The target is YfcL, an uncharacterized protein from Escherichia coli.

Target sequence: MIAEFESRILALIDGMVDHASDDELFASGYLRGHLTLAIAELESGDDHSAQAVHTTVSQSLEKAIGAGELSPRDQALVTDMWENLFQQASQQ

Starting minibinder sequence: MSREAERVLRLLEELAEEEGEDNPVVRPLRRRYREARELEERGDEASLKEAKNIFEAVFRAVSYLESRR

Backbone model:
Amino acid sequence: MIAEFESRILALIDGMVDHASDDELFASGYLRGHLTLAIAELESGDDHSAQAVHTTVSQSLEKAIGAGELSPRDQALVTDMWENLFQQASQQ
Amino acid sequence: MSREAERVLRLLEELAEEEGEDNPVVRPLRRRYREARELEERGDEASLKEAKNIFEAVFRAVSYLESRR
Repeated sequence: MIAEFESRILALIDGMVDHASDDELFASGYLRGHLTLAIAELESGDDHSAQAVHTTVSQSLEKAIGAGELSPRDQALVTDMWENLFQQASQQ
Repeated sequence: MSREAERVLRLLEELAEEEGEDNPVVRPLRRRYREARELEERGDEASLKEAKNIFEAVFRAVSYLESRR
């Protein structure tokens, strides 16, 4: 269930590679890193829901953004991309 | 060159060997790496801090791509 959800998001990211701008490709790779870390963390715990994935990834991104890792433009790209991917992966 | 820059460069070179220099995933990572190196070369405290943050972002993106391999 959690692995299938991750796989759907990763497939959506892979599908955009040929169409994405350079900035979007960076944002996709950056987001993939946060997703992979979040899934590993969630697999060790009790909550494997899609909502837990959304919360964990969003918190991870907020922490990194607060630390100054991303320019304002990259912040917007990553945040918008995450919401779109989560919405799409949540639709079966 | 800083320790952060060396770590990121090593991963980028490994990824480029596996995927090719023209791979569309490698190109944006190298561009951001170079921008951060330019900031690092400026040497003022604000530029060095910004460069370190960019290196961390690139490192995270590259590390994901390596874990997929």

All structures and binding effects described here are computed rather than measured.

How would you expect the binder mutations P24W, R32V and N53K to affect complex formation with the target?

They are predicted to leave it about the same. Neither this mutant nor the starting design adopts a reliable position on YfcL, so contacts cannot explain the result. The starting design remains the baseline, the best design so far and the one on which the next mutant is built.

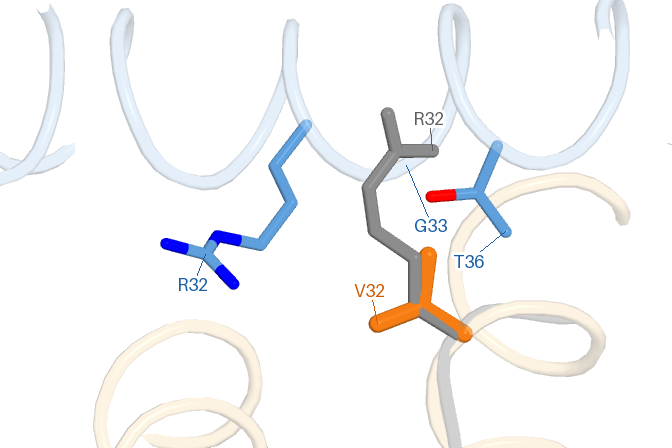
Binder mutation R32V is shown with the old side chain in gray, the new one in orange and target R32, G33 and T36 in blue, with the old binder overlaid on the new pose. Dashes in these pictures mark polar contacts in a single prediction; a bond that most other predictions lack is treated as absent in the text.

Is the combination of P24V, P28N and E56Y affinity-enhancing, affinity-reducing or affinity-neutral?

Affinity-reducing, by prediction. The mutant replaces two prolines in helix 2 and an acidic residue in helix 3. Its placement remains uncertain, leaving the cause unknown, and the baseline stands.

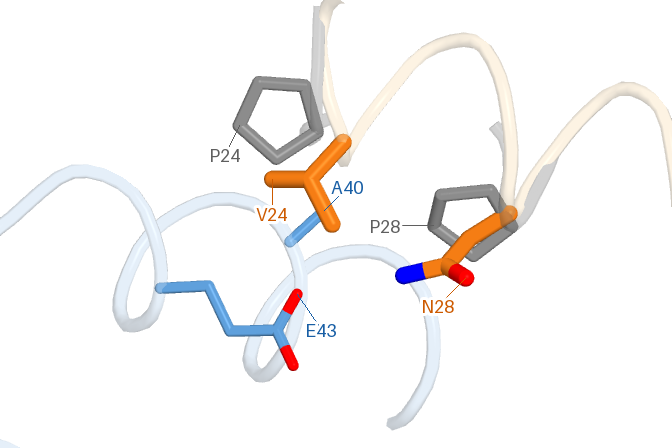
Binder mutations P24V and P28N are overlaid near target A40 and E43.

What is your call on R31H, R32I and N53Y: keep, cut or indifferent?

Indifferent; predicted binding is roughly flat. Replacing two helix 2 arginines and adding a tyrosine to helix 3 yields no dependable interface to interpret, and the mutations are not carried forward.

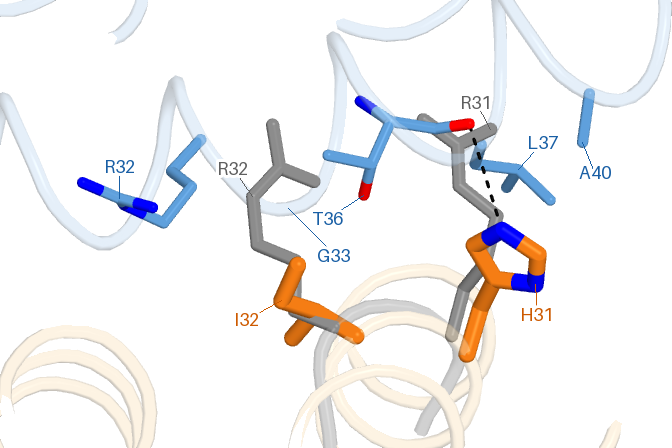
Binder mutations R32I and R31H are overlaid near target R32, G33, T36, L37 and A40.

Are P28V, A61Y and Y64L likely to hurt the interaction with the target?

Yes, they are predicted to hurt it. Helix 3 gains an aromatic ring at position 61 and loses one at 64, but the modelled complex is too uncertain to show which mutation matters. The baseline is unchanged.

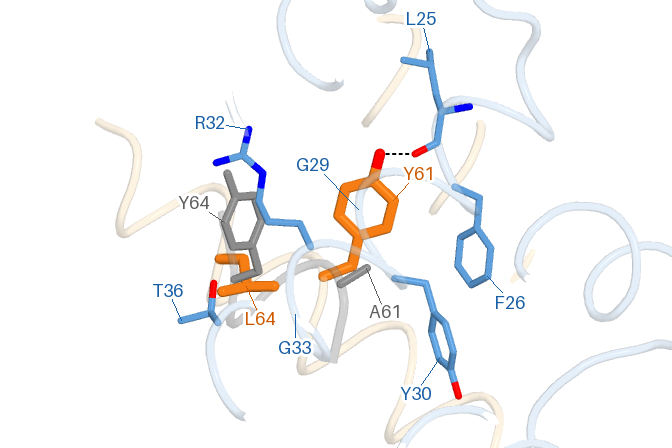
Binder mutations Y64L and A61Y appear with target L25, F26, G29, Y30 and G33.

What do you predict for complex formation with N53Q, A57G and Y64F?

It is predicted to be strongly favoured, and this mutant becomes the baseline. Helix 3 now has a defined place on YfcL. Binder F64 rests against target Y30, G33, H34 and L37. Binder Q53 lies against the target loop at L70 and S71, forming a backbone-to-backbone hydrogen bond with L70, while binder G57 only grazes target F26, Y30 and L70.

Losing the tyrosine hydroxyl may suit the ring to a largely nonpolar patch, and glycine may let the helix approach more closely. Because the mutations arrive together, none can take sole credit.

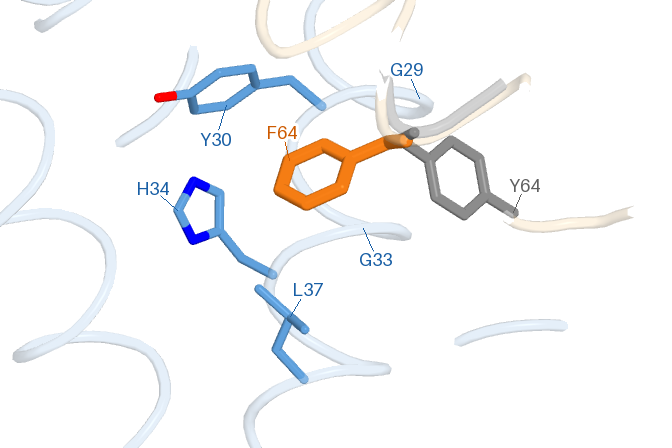
Binder mutation Y64F is overlaid beside target G29, Y30, G33, H34 and L37.

How would you categorise P24K, K52S and E56K: affinity-enhancing, affinity-reducing or affinity-neutral?

They are computed to be affinity-enhancing and join the baseline. Where binder P24 only brushes target L25, K24 packs against it and forms a salt bridge with target D18. Binder S52 lightly touches target G68, whereas K52 has no stable partner. Position 56 lies against target E69 both before and after, so exchanging glutamate for lysine plausibly relieves repulsion between negative charges.

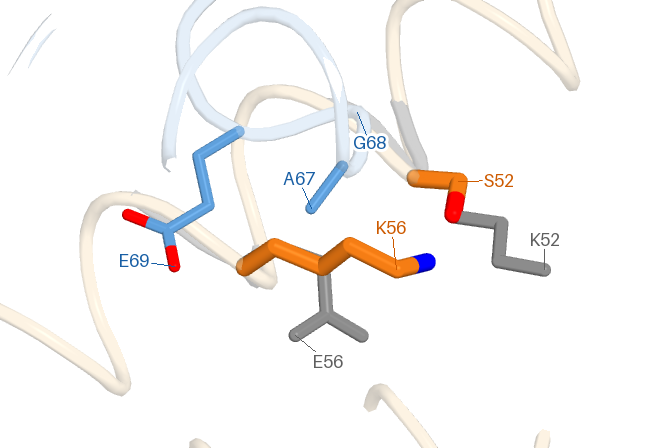
Binder mutations E56K and K52S appear with target A67, G68 and E69.

Keep, cut or indifferent: where do E17R, V25Y and S47D fall?

Indifferent; modelled binding hardly moves, and the baseline stays. Binder Y25 reaches target L25 and G29, which valine does not, while positions 17 and 47 remain out of steady contact. Elsewhere, binder K24 gains target V17 and binder A61 gains target F26, but binder I54 loses target S71. Added contacts do not necessarily make a better design.

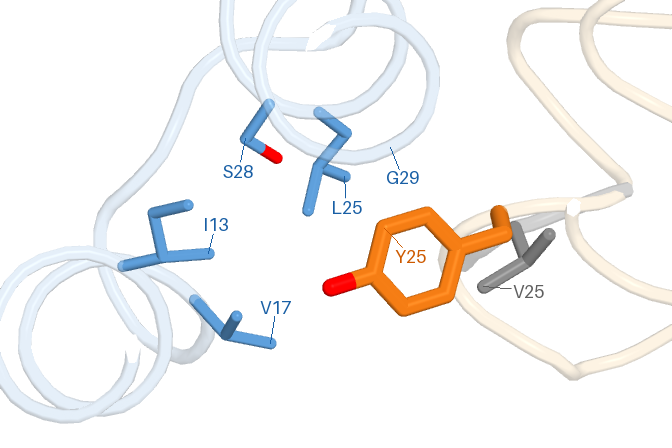
Binder mutation V25Y is shown among target I13, V17, L25, S28 and G29.

Could you say whether E35W, R60N and F64Q are likely to hurt the interaction?

Yes, the predicted harm is large, and the mutant is dropped. It no longer has a reliable position on the target. In the baseline, binder R60 packs against target Y30 and forms a salt bridge with target E69, binder F64 covers the patch around target G33, and binder E35 just skims target R73. Losing both the charge pair and the aromatic packing is a likely cause, although the bulky tryptophan may contribute.

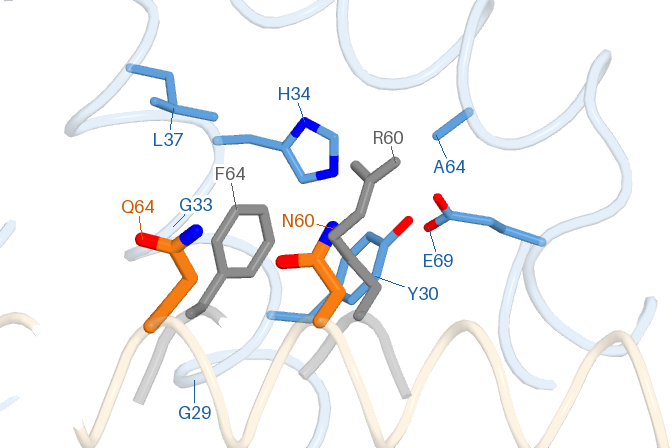
Binder mutations F64Q and R60N appear with target Y30, G33, H34, L37 and E69.

What happens to complex formation with L29H, R32I and E50L?

It is predicted to be strongly disfavoured, so the baseline holds. The defined binding arrangement disappears here too. Before mutation, binder L29 and R32 both lie against target F26, and that arginine forms salt bridges with target D23 and D74 despite the nearby positive charge of target R73. Binder E50 makes only slight contact with target S71. Isoleucine cannot replace the salt bridges and histidine is more polar than leucine, so either change could underlie the loss.

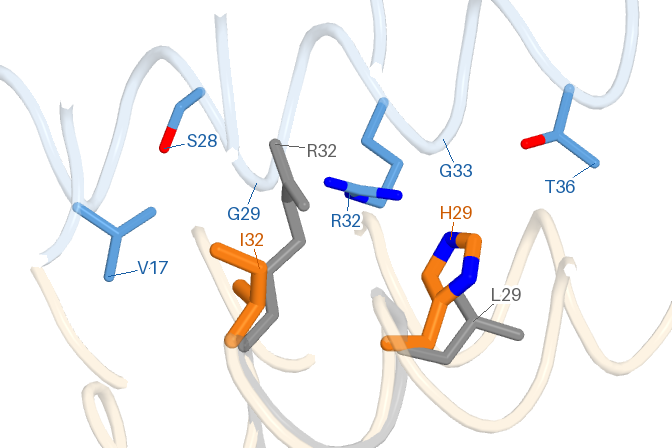
Binder mutations R32I and L29H are overlaid near target V17, S28, G29, R32 and G33.

Do V25Y, R30A and A61L enhance affinity, reduce it or leave it alone?

They enhance predicted affinity and enter the baseline. Binder A61 scarcely reaches target F26 and Y30, whereas the larger L61 packs against target F26 and G29, probably filling spare room. Binder Y25 again meets target L25 and G29, and position 30 has no steady contact in either form. Binder K24, P28 and E50 also gain packing against target V17, L25 and P72, respectively.

Since the earlier mutant containing V25Y is neutral, leucine is a tempting explanation, but it is not tested alone.

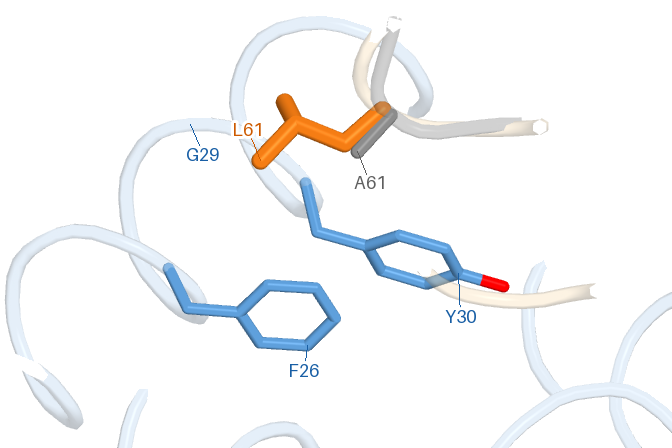
Binder mutation A61L is shown beside target F26, G29 and Y30.

Would you keep E6R, V8A and P28V, cut them or be indifferent?

Cut; predicted binding worsens. Binder V28 retains the proline's contacts with target D22 and L25 and adds F26, and binder E35 gains a salt bridge with target R73. However, binder Y25 loses target L25 and G29, and binder R27 stops packing against target D22. Valine may shift how helix 2 sits. Positions 6 and 8 in helix 1 have no steady target contact but could affect the binder's fold.

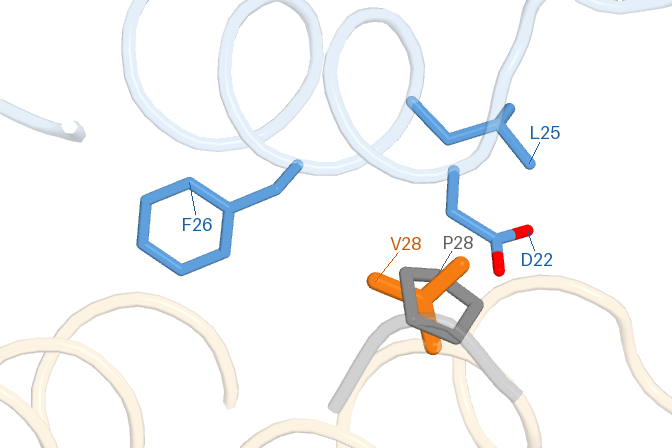
Binder mutation P28V appears with target D22, L25 and F26.

Is the interaction likely to suffer from E6R, L11V and P28V?

Yes, it is expected to weaken, and the baseline is retained. Binder V28 touches target D22 and L25 as proline does, and the helix 1 positions stay off the interface. New salt bridges join binder K24 to target D18 and binder R31 to target D23. Against that, binder E21 approaches the like charge of target D14, and binder R27, L29 and E50 lose packing with target D22, F26 and P72, respectively. These costs may outweigh the new charge pairs.

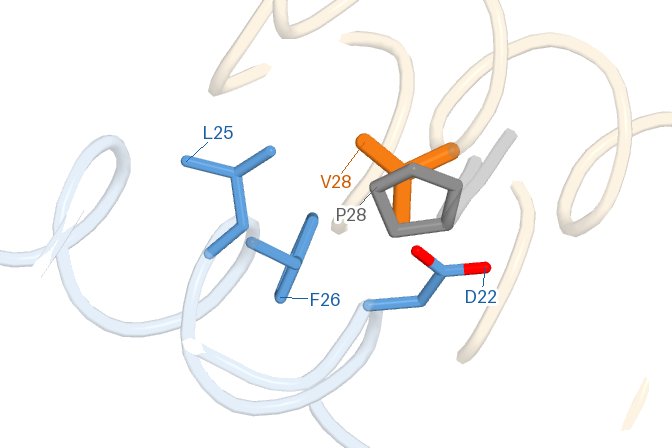
Target D22, L25 and F26 are drawn around binder mutation P28V.

How should K24Y, R27K and Q53H affect complex formation?

It is predicted to be disfavoured, and the mutant is set aside. Binder Y24 keeps target V17 but loses L25. Binder K27, though still positive, loses the arginine's packing and salt bridge with target D22, suggesting that reach or shape matters as well as charge.

At position 53, histidine trades the backbone hydrogen bond with target L70 for a bond to the backbone of target G68. Helix 3 gains other loop contacts, but binder E50, I54 and F64 lose target P72, S71 and Y30, respectively.

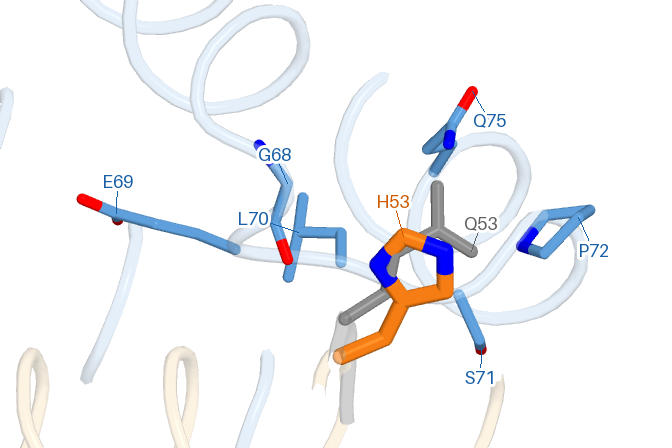
Binder mutation Q53H is shown with target G68, E69, L70, S71 and P72.

Which describes V8A, P28V and R31S: affinity-enhancing, affinity-reducing or affinity-neutral?

Affinity-reducing, as modelled, so the baseline stays. Binder R31 forms a salt bridge with target D22, which the short, neutral serine hardly reaches, and binder R27 loses its hold on D22 too. Binder V28 gains target F26 as binder L29 loses it, while position 8 remains out of contact. New salt bridges to target D18 and R73 apparently do not compensate. P28V again accompanies a predicted loss, though always alongside other mutations.

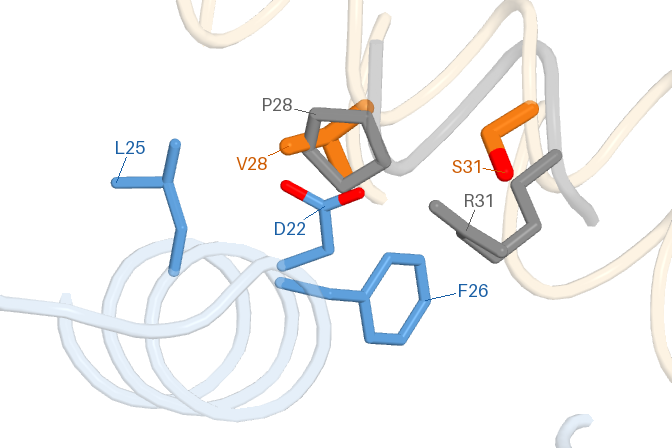
Binder mutations P28V and R31S appear with target D22, L25 and F26.

What is the call on E19M, Q53D and R68A: keep, cut or indifferent?

Cut; computed binding worsens. The direct contacts do not explain why: binder D53 preserves the packing and backbone hydrogen bond with target L70, loop position 19 has no steady partner, and R68A removes a positive charge near target R32. Indirect changes may matter, as binder P28 loses target L25, binder E50 loses target P72 and binder R31 nears the positive target R73, although salt bridges form with target D23 and R73.

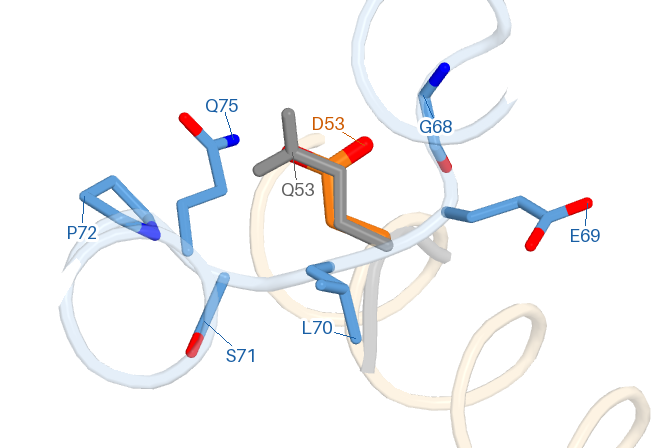
Binder mutation Q53D is shown with target G68, E69, L70, S71 and P72.

The best design overall carries P24K, V25Y, R30A, K52S, N53Q, E56K, A57G, A61L and Y64F. It is predicted to bind far better than the starting design, with a confidently modelled interface.

Final sequence: MSREAERVLRLLEELAEEEGEDNKYVRPLARRYREARELEERGDEASLKEASQIFKGVFRLVSFLESRR

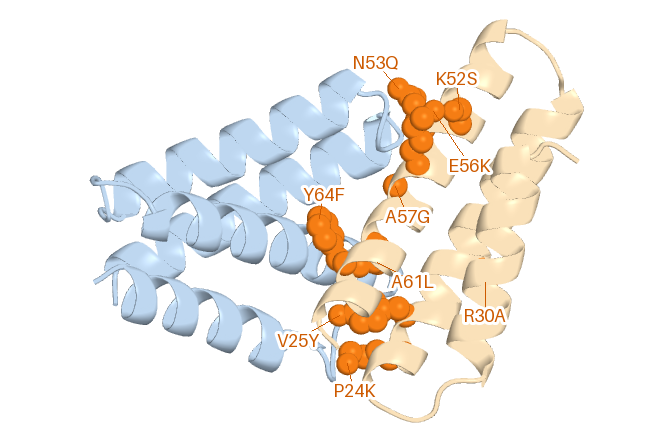
The whole final complex shows the target in pale blue, the binder in pale orange and the side chains that differ from the start as orange spheres.

The predictions favour a binder that engages YfcL through helices 2 and 3, with a nonpolar centre. That means phenylalanine at 64 against target Y30, G33, H34 and L37, leucines at 29 and 61 against target F26, and perhaps a very small residue at 57. Binder P28 and Y25 cover target L25, although the tyrosine's own benefit is uncertain.

Around this centre, the predictions favour long, positive side chains: arginines at 27 and 31 for target D22, at 32 for target D23 and D74, and at 60 for target E69, with lysine at 56 beside target E69 and at 24 against target V17 and L25. Glutamine is favoured at 53, where the backbone bonds to target L70.

The changes to avoid, each judged only in combination, are polar replacements for binder F64 or L29, loss of the salt-bridging arginines, valine at 28, and histidine or aspartate at 53.